Biochemist: The target is a TusA family sulfurtransferase from Paracoccaceae, with this sequence: MLYDHHLDVKGALCPIPVIKAKKVLAKMSNGQRLLVETSDPVAQLDIPHMCQQFGFTLLEVEEVGGGHTFLVQK

The starting nanobody is: EVQLQASGGGLVQAGGSLRLSCAASRSSFPIIYTGWYRQAPGKQRELVASILILGTTYYPDSVKGRFAISRDNAENTVYLQMNSLKPEDTAVYYCNTLLSGRRLFWGQGTQVTVSS

In silico complex, binder last:
């Protein structure tokens, strides 16, 4: 699926992936999509929690290289 | 392979209620997240409820107080109770579910039509 912005946080541990994702999303326009690349297994809990917190849409989650990518729509 | 089944849609008069179900086929993986979404013709898909693994819920203002999401872990099923339905709630409703260690799965839509 296509995305407007990309954030690579592989190698970063909780809470860094969510902190950085929140910063990028705060600057995005409504309807835009962010691809977040993670390797921390805690991101599977943290990113959906962030989406619930702010009402973002969780469009895709894929297993990639032992981690996960998340496609989030503002 | 995990399959999601979204069901329970139909035609109802304004003020009525419907209960939607989102069932995951035989899976041993814990549910981390389930979201319910709706899409009316010509509009973007809108999140209307979500529930996390520990049971916390979210609702946008447009449905808060009228919609309730719940989970039955024994049946691996998430429900959306929709009360006080309005014509503007008319849409195709979809669920998605993130299973621990897996990917996000989307269910097929179920039509909800609210007549005046």
């Amino acid at each position: 699926m296509l995305y407007d912005h990309h954030l690579d946080v592989k190698g970063a541990l909780c809470p860094i992936p969510v902190i950085k994702a929140k910063k990028v999303l705060a600057k995005m326009s409504n309807g835009q999509r962010l691809l977040v690349e993670t390797s921390d297994p805690v991101a599977q809990l943290d990113i959906p929690h962030m989406c619930q917190q702010f009402g973002f849409t969780l469009l895709e989650v894929e297993e990639v290289g032992g981690g996960h990518t998340f496609l989030v729509q503002k | 392979e995990v399959q999601l089944q979204a069901s329970g849609g139909g035609l109802v008069q304004a003020g009525g209620s419907l209960r939607l179900s989102c069932a995951a086929s035989r899976s041993s993986f814990p549910i981390i997240y389930t979201g319910w979404y709706r899409q009316a013709p010509g509009k973007q898909r809108e999140l209307v409820a979500s529930i996390l693994i520990l049971g916390t819920t979210y609702y946008p203002d447009s449905v808060k107080g009228r919609f309730a999401i719940s989970r039955d872990n024994a049946e691996n099923t998430v429900y959306l109770q929709m009360n006080s339905l309005k014509p503007e709630d008319t849409a195709v409703y979809y669920c998605n579910t993130l299973l621990s260690g897996r990917r996000l799965f989307w269910g097929q839509g179920t039509q909800v039509t609210v007549s005046s």

Structural biologist: The structures and binding effects discussed here all come from prediction, not measurement.

Biochemist: Numbering each chain sequentially, would the nanobody mutant N96D, L98E bind less well than the starting design?

Structural biologist: Yes, it is predicted to bind far less well. In the binder's CDR3, N96 hydrogen-bonds to the backbone of target L58, and L98 rests against target V61. The mutant cannot be placed reliably on the target. Burying negative charges beside a hydrophobic patch is probably costly, though either mutation could be responsible.

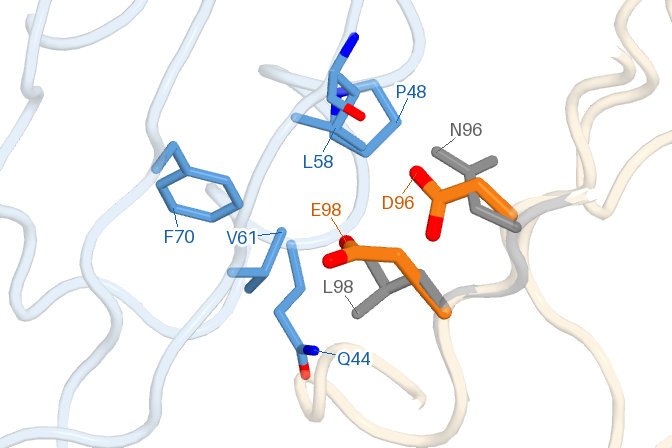
N96D and L98E are overlaid on the earlier pose near target L58 and V61, with old side chains gray, new ones orange and target residues blue. Dashes in these pictures mark polar contacts in a single prediction; the discussion ignores those that don't recur across predictions.

Biochemist: Does L52E with R103W tend to improve or spoil binding?

Structural biologist: It is expected to spoil it badly. L52 in CDR2 lies against P48, H49 and Q52 of a target helix, while R103 in CDR3 meets target E62. No trustworthy complex emerges for the mutant. Glutamate may suit that helix surface poorly, and tryptophan removes a positive charge beside an acidic residue.

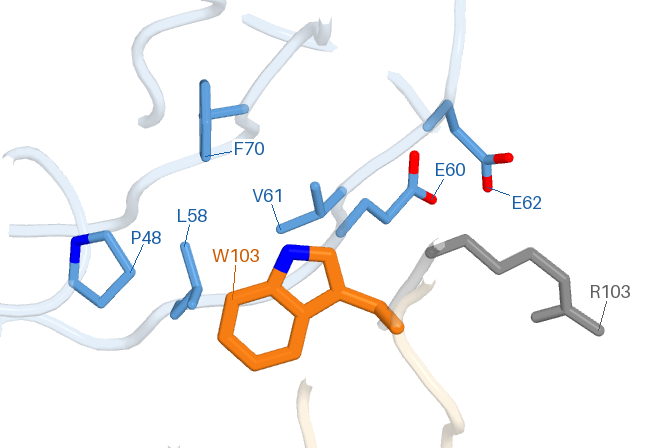
R103W is overlaid on the earlier pose near target E60, V61 and E62.

Biochemist: Do S100T and R102G compromise binding?

Structural biologist: Yes, they compromise predicted binding. Both CDR3 positions are peripheral. S100 grazes target Q44, whereas threonine makes no lasting contact. R102 brushes target Q44, V61, E63 and H68, and glycine loses the touch on E63. A lost charge attraction or a floppier loop might account for the decline.

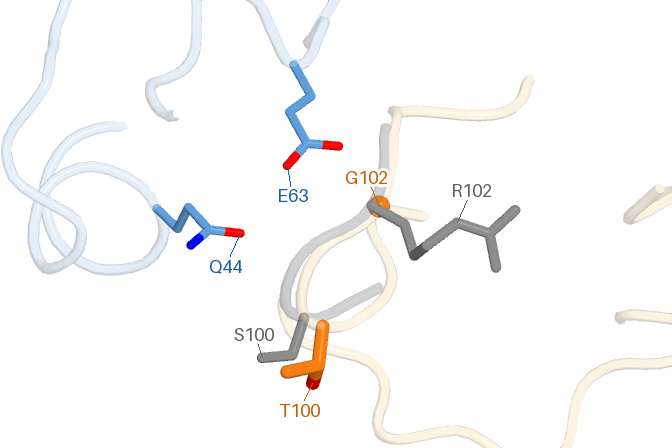
S100T and R102G are shown with target Q44 and E63.

Biochemist: Does the L52H, L104F mutant represent an improvement?

Structural biologist: No, the prediction is a large regression. L52 loses its aliphatic side chain beside the target helix. L104, in CDR3, originally lies along the target strand from L58 to V61, pairing backbone to backbone with V61. The rings may fit less well than the leucines, but the mutant's placement is too uncertain to show which matters.

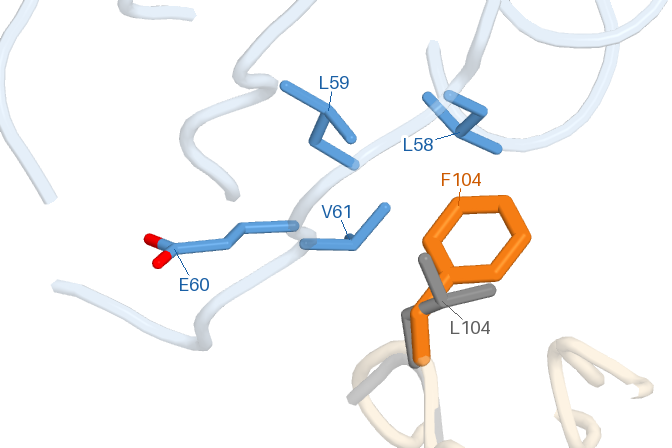
L104F is overlaid on the earlier pose along target L58 to V61.

Biochemist: Do T57R and R102I strengthen or weaken the complex?

Structural biologist: They weaken it in the prediction. Position 57 in CDR2 only skims target Q52, as either threonine or arginine. At binder position 102, isoleucine keeps faint contact with target E63 and H68 but no longer reaches Q44 or V61. R102 may be contributing something, although neither of its replacements comes alone.

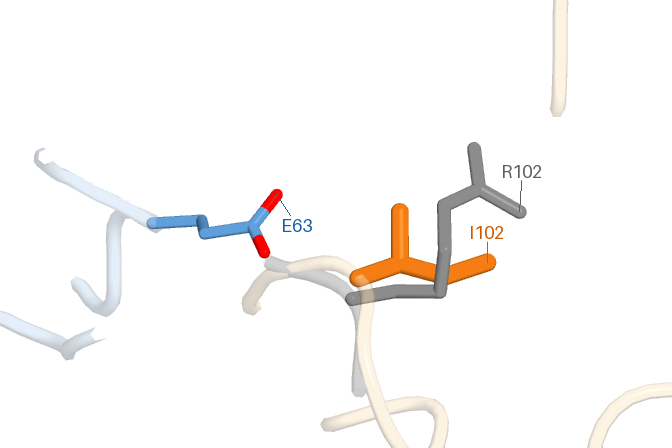
R102I is shown with target E63.

Biochemist: Would G101S with L104Y hurt the binder's grip?

Structural biologist: Yes, computed binding falls sharply. The backbone of G101 in CDR3 hydrogen-bonds to target Q44, and L104 holds the same loop against the target strand. The mutant has no dependable binding geometry. Serine might restrict a turn that glycine allows, or tyrosine might crowd the strand.

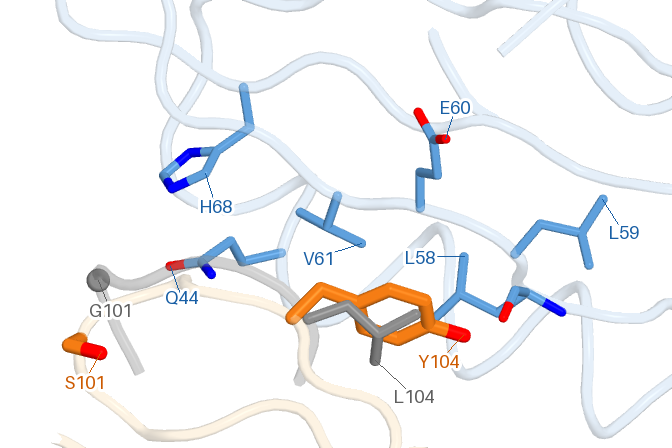
G101S and L104Y are overlaid on the earlier pose near target Q44, V61 and H68.

Biochemist: Would the T56S, S100L mutant bind less well than the starting design?

Structural biologist: No, it is predicted to bind better, and it becomes the best design so far. S56 in CDR2 keeps threonine's backbone and side-chain hydrogen bonds to target Q52, as the shared hydroxyl allows. L100 only grazes target Q44, just as serine does. These essentially unchanged contacts don't explain the gain.

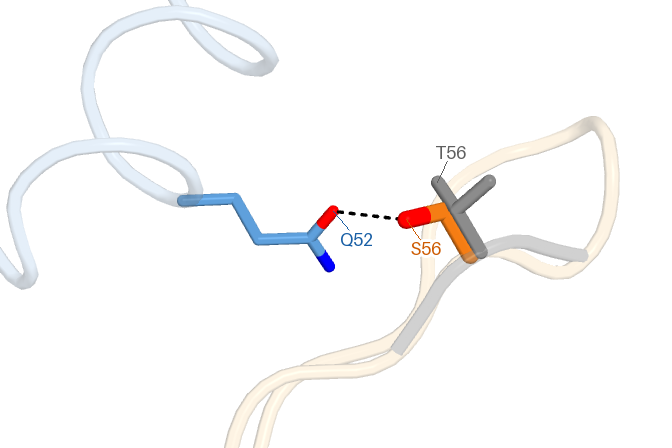
T56S is shown with target Q52.

Biochemist: On that background, does adding T34E and Y58G tend to improve or spoil binding?

Structural biologist: It tends to improve modelled binding, so both mutations carry forward. Position 34 in CDR1 has no lasting target contact before or after. Y58 in CDR2 leans on target Q52 and G55, while glycine merely brushes Q52. Elsewhere, the hydrogen bond to the target L58 backbone passes from binder N96 to framework Y37, and the binder's own Q44 settles against target G31, bonding to its backbone. Removing the ring may let the framework sit closer, but T34E could also contribute.

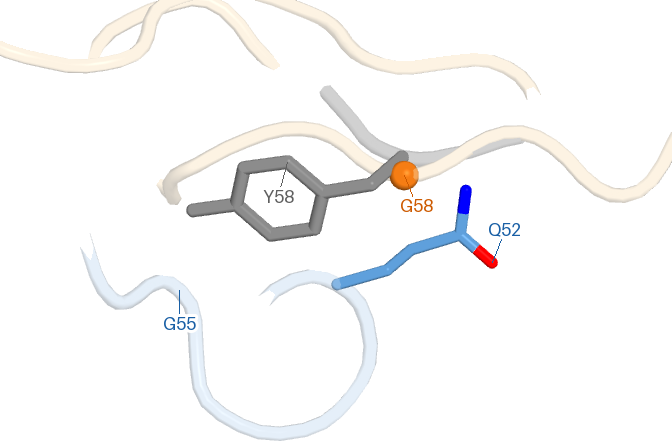
Y58G is shown with target Q52 and G55.

Biochemist: Do S50Y and G58T compromise binding relative to the best design so far?

Structural biologist: Yes, severely, according to the prediction. S50 in CDR2 hydrogen-bonds to target Q52. Tyrosine instead presses against target C51 and Q52 and bonds to the backbone of F56 and L58, while binder T58 gains a hydrogen bond to Q52. However, framework Q44 loses its bond to target Q73, and framework L47 loses its hold on target G55 and T57. The larger side chains seem to win local contacts by displacing the framework.

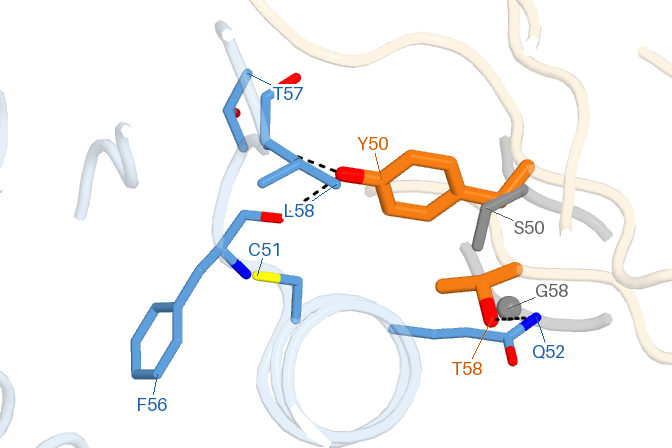
S50Y and G58T are shown with target C51, Q52, F56 and L58.

Biochemist: Is Y33M with S56T an improvement?

Structural biologist: No, it is a large predicted step backward, with no reliable docking. Y33 in CDR1 spans target P48 and L58, bridging helix and strand. S56T restores a threonine that makes the same bonds to target Q52 in the starting design, so I suspect mainly the exchange of a broad, rigid ring for flexible methionine.

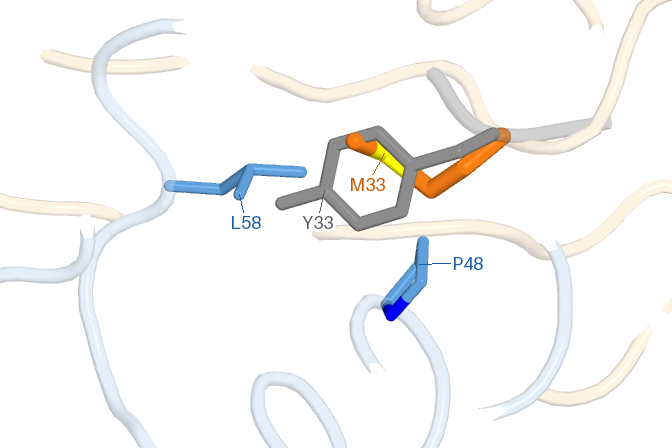
Y33M is overlaid on the earlier pose near target P48 and L58.

Biochemist: Do L98D and R103Y strengthen or weaken the complex?

Structural biologist: They are expected to weaken it greatly. Binder L98 and R103 contact target V61 and E62, respectively, and where their replacements would sit is unresolved. As with glutamate, an acid at position 98 probably makes a poor partner for valine, although the tyrosine may share the blame.

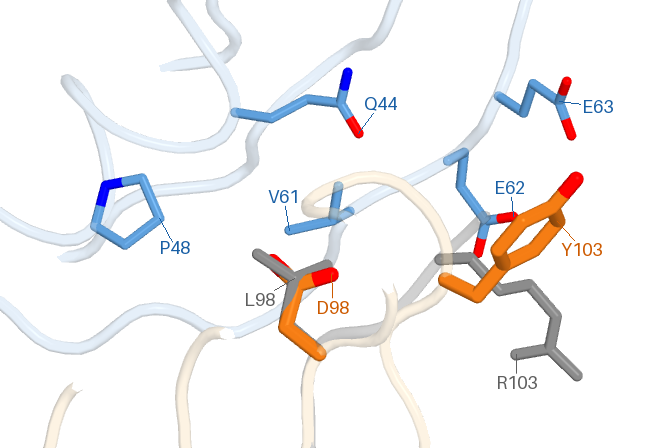
L98D and R103Y are overlaid on the earlier pose near target V61, E62 and E63.

Biochemist: Would L52F with L100I hurt the binder's grip?

Structural biologist: Yes, the modelled grip is much weaker. In the best design so far, L52 meets target H49 and Q52, and L100 now rests on target Q44. Phenylalanine also reaches target P48, while isoleucine only skims Q44. Meanwhile, binder I32 loses target Q44, and binder Y33 loses P48 and L58. The new ring may wedge CDR1 away from the target.

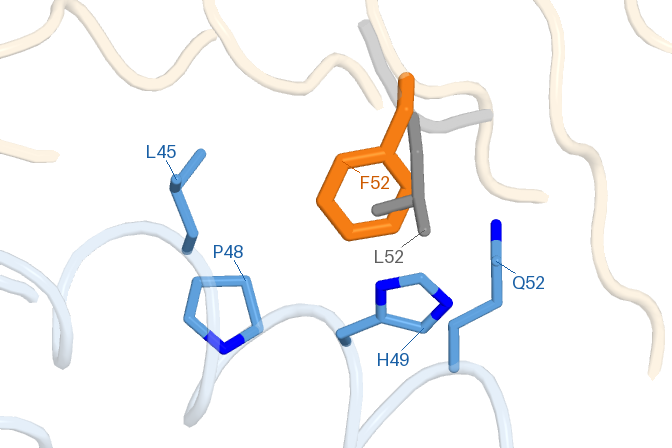
L52F is shown with target L45, P48, H49 and Q52.

Biochemist: Would the L52R, R103I mutant bind less well than the best design so far?

Structural biologist: Yes, far less well by prediction, and no convincing arrangement appears. A long, charged side chain replaces the leucine against target H49 and Q52, and a hydrophobic one replaces the arginine beside target E62. Either could be a mismatch. The mutants at position 52 suggest a preference for leucine, though each carries another mutation.

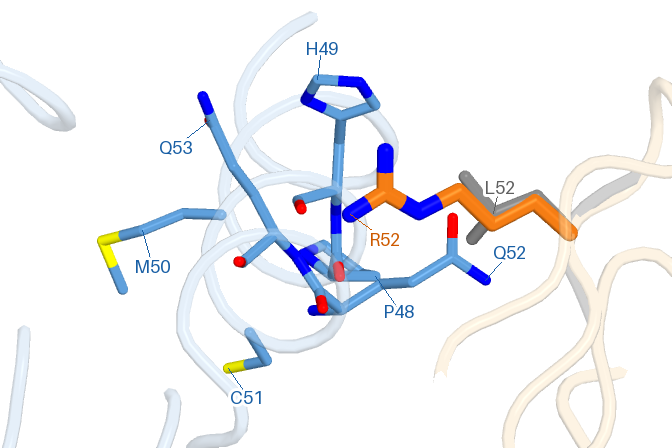
L52R is overlaid on the earlier pose near target P48, H49 and Q52.

Biochemist: Does L98R with L100Q tend to improve or spoil binding?

Structural biologist: It spoils predicted binding by a wide margin. These CDR3 leucines cover target V61 and Q44, respectively, and the mutant's position on the target cannot be pinned down. Mutants with either charge at position 98 fare poorly, which points to a need for nonpolar contact there.

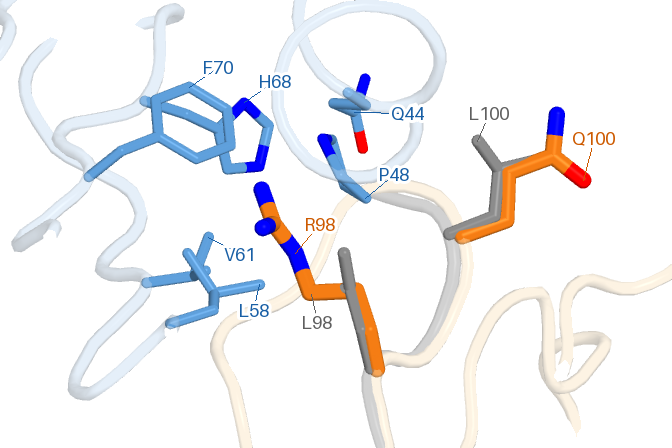
L98R and L100Q are overlaid on the earlier pose near target Q44, P48 and V61.

Biochemist: Do Y33Q and L104F compromise binding?

Structural biologist: Yes, computed binding is weaker. Q33 only brushes target P48 and L58, where tyrosine sits snugly. F104 keeps leucine's strand contacts, including the backbone pairing with target V61. Binder G101 gains a bond to target H68, but framework Y37 and Q44 come away from target T57 and G31. Phenylalanine apparently can fit at 104, making the lost ring at 33 the likelier cause.

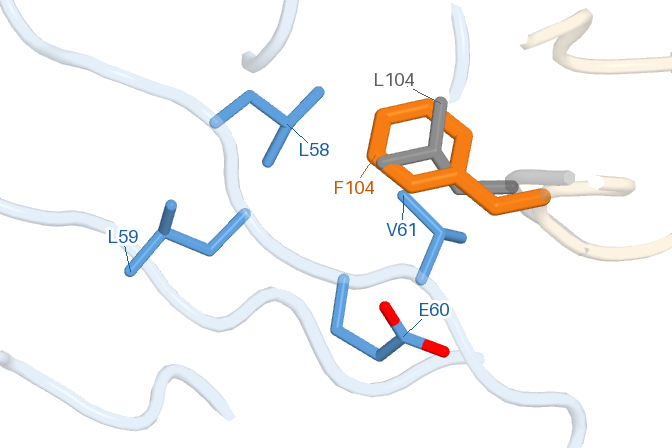
L104F is shown along target L58, L59, E60 and V61.

Biochemist: Does the L98M, R103N mutant represent an improvement?

Structural biologist: Yes, a predicted improvement, making it the best design so far. M98 keeps leucine's contact with target V61 and extends to Q44 and P48. N103 stays against target E62 and adds a hydrogen bond to the E63 backbone. The backbone of binder L99 also gains a bond to target Q44, although L100 eases off that residue and L104 eases off target L58. Methionine's flexible, nonpolar reach and asparagine's short amide both plausibly help, and their effects cannot be separated.

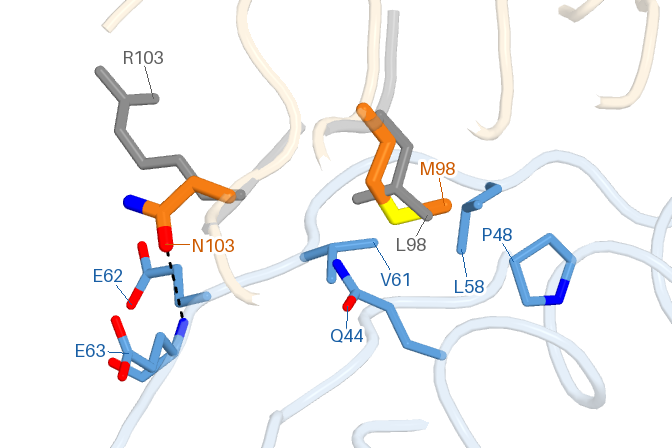
L98M and R103N are shown with target Q44, P48, V61, E62 and E63.

Biochemist: Do S50R and G101K strengthen or weaken that complex?

Structural biologist: They are predicted to weaken it drastically, leaving no credible bound structure. Binder S50 hydrogen-bonds to target Q52, and the G101 backbone to target Q44. Both small residues approach the target closely, so there is probably little room for long, charged replacements.

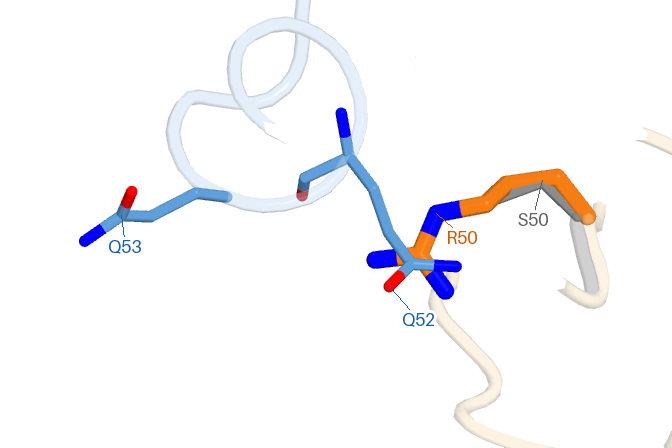
S50R is overlaid on the earlier pose near target Q52 and Q53.

Biochemist: Which design is best overall?

Structural biologist: The one carrying T34E, T56S, Y58G, L98M, S100L and R103N. Its interface is confidently modelled, and it is predicted to bind far better than the starting design. Its sequence is: EVQLQASGGGLVQAGGSLRLSCAASRSSFPIIYEGWYRQAPGKQRELVASILILGSTGYPDSVKGRFAISRDNAENTVYLQMNSLKPEDTAVYYCNTMLLGRNLFWGQGTQVTVSS

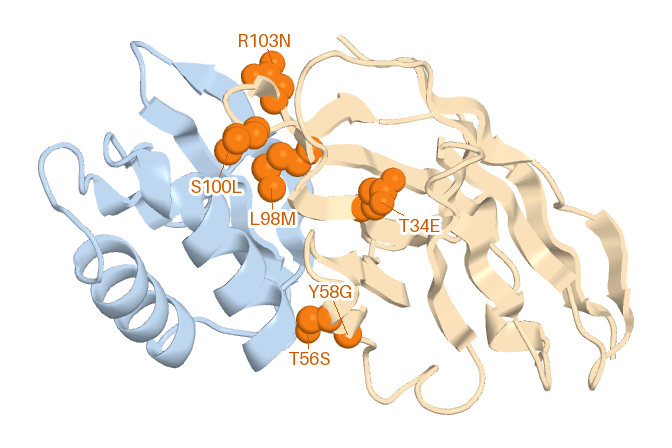
The whole final complex shows the target in pale blue and the binder in pale orange, with side chains that differ from the start as orange spheres.

Biochemist: What does this target want from a binder?

Structural biologist: The predictions favor covering its helix and neighboring strand together. On the helix, that means binder I32 against target Q44 and L45, an aromatic Y33 bridging target P48 and L58, and leucine at 52 against target H49 and Q52. Small hydroxyl residues at binder positions 50 and 56 hydrogen-bond to Q52, with glycine nearby at 58.

In CDR3, they favor a flexible nonpolar residue at 98, glycine at 101, arginine at 102, a short amide at 103, and leucine at 104 pairing its backbone with target V61. The framework carries part of the interface too: Y37, L47 and W106 hold target T57 to L59, while binder Q44 and R45 reach target Q73.

The things to avoid appear to be charge at binder position 98, charge or rings at 52, bulk at 50, side chains at 101, and loss of the ring at 33. Because the mutations come in pairs, each preference is an inference. More broadly, the predictions disfavor gaining local contacts at the cost of dislodging CDR1 or the framework.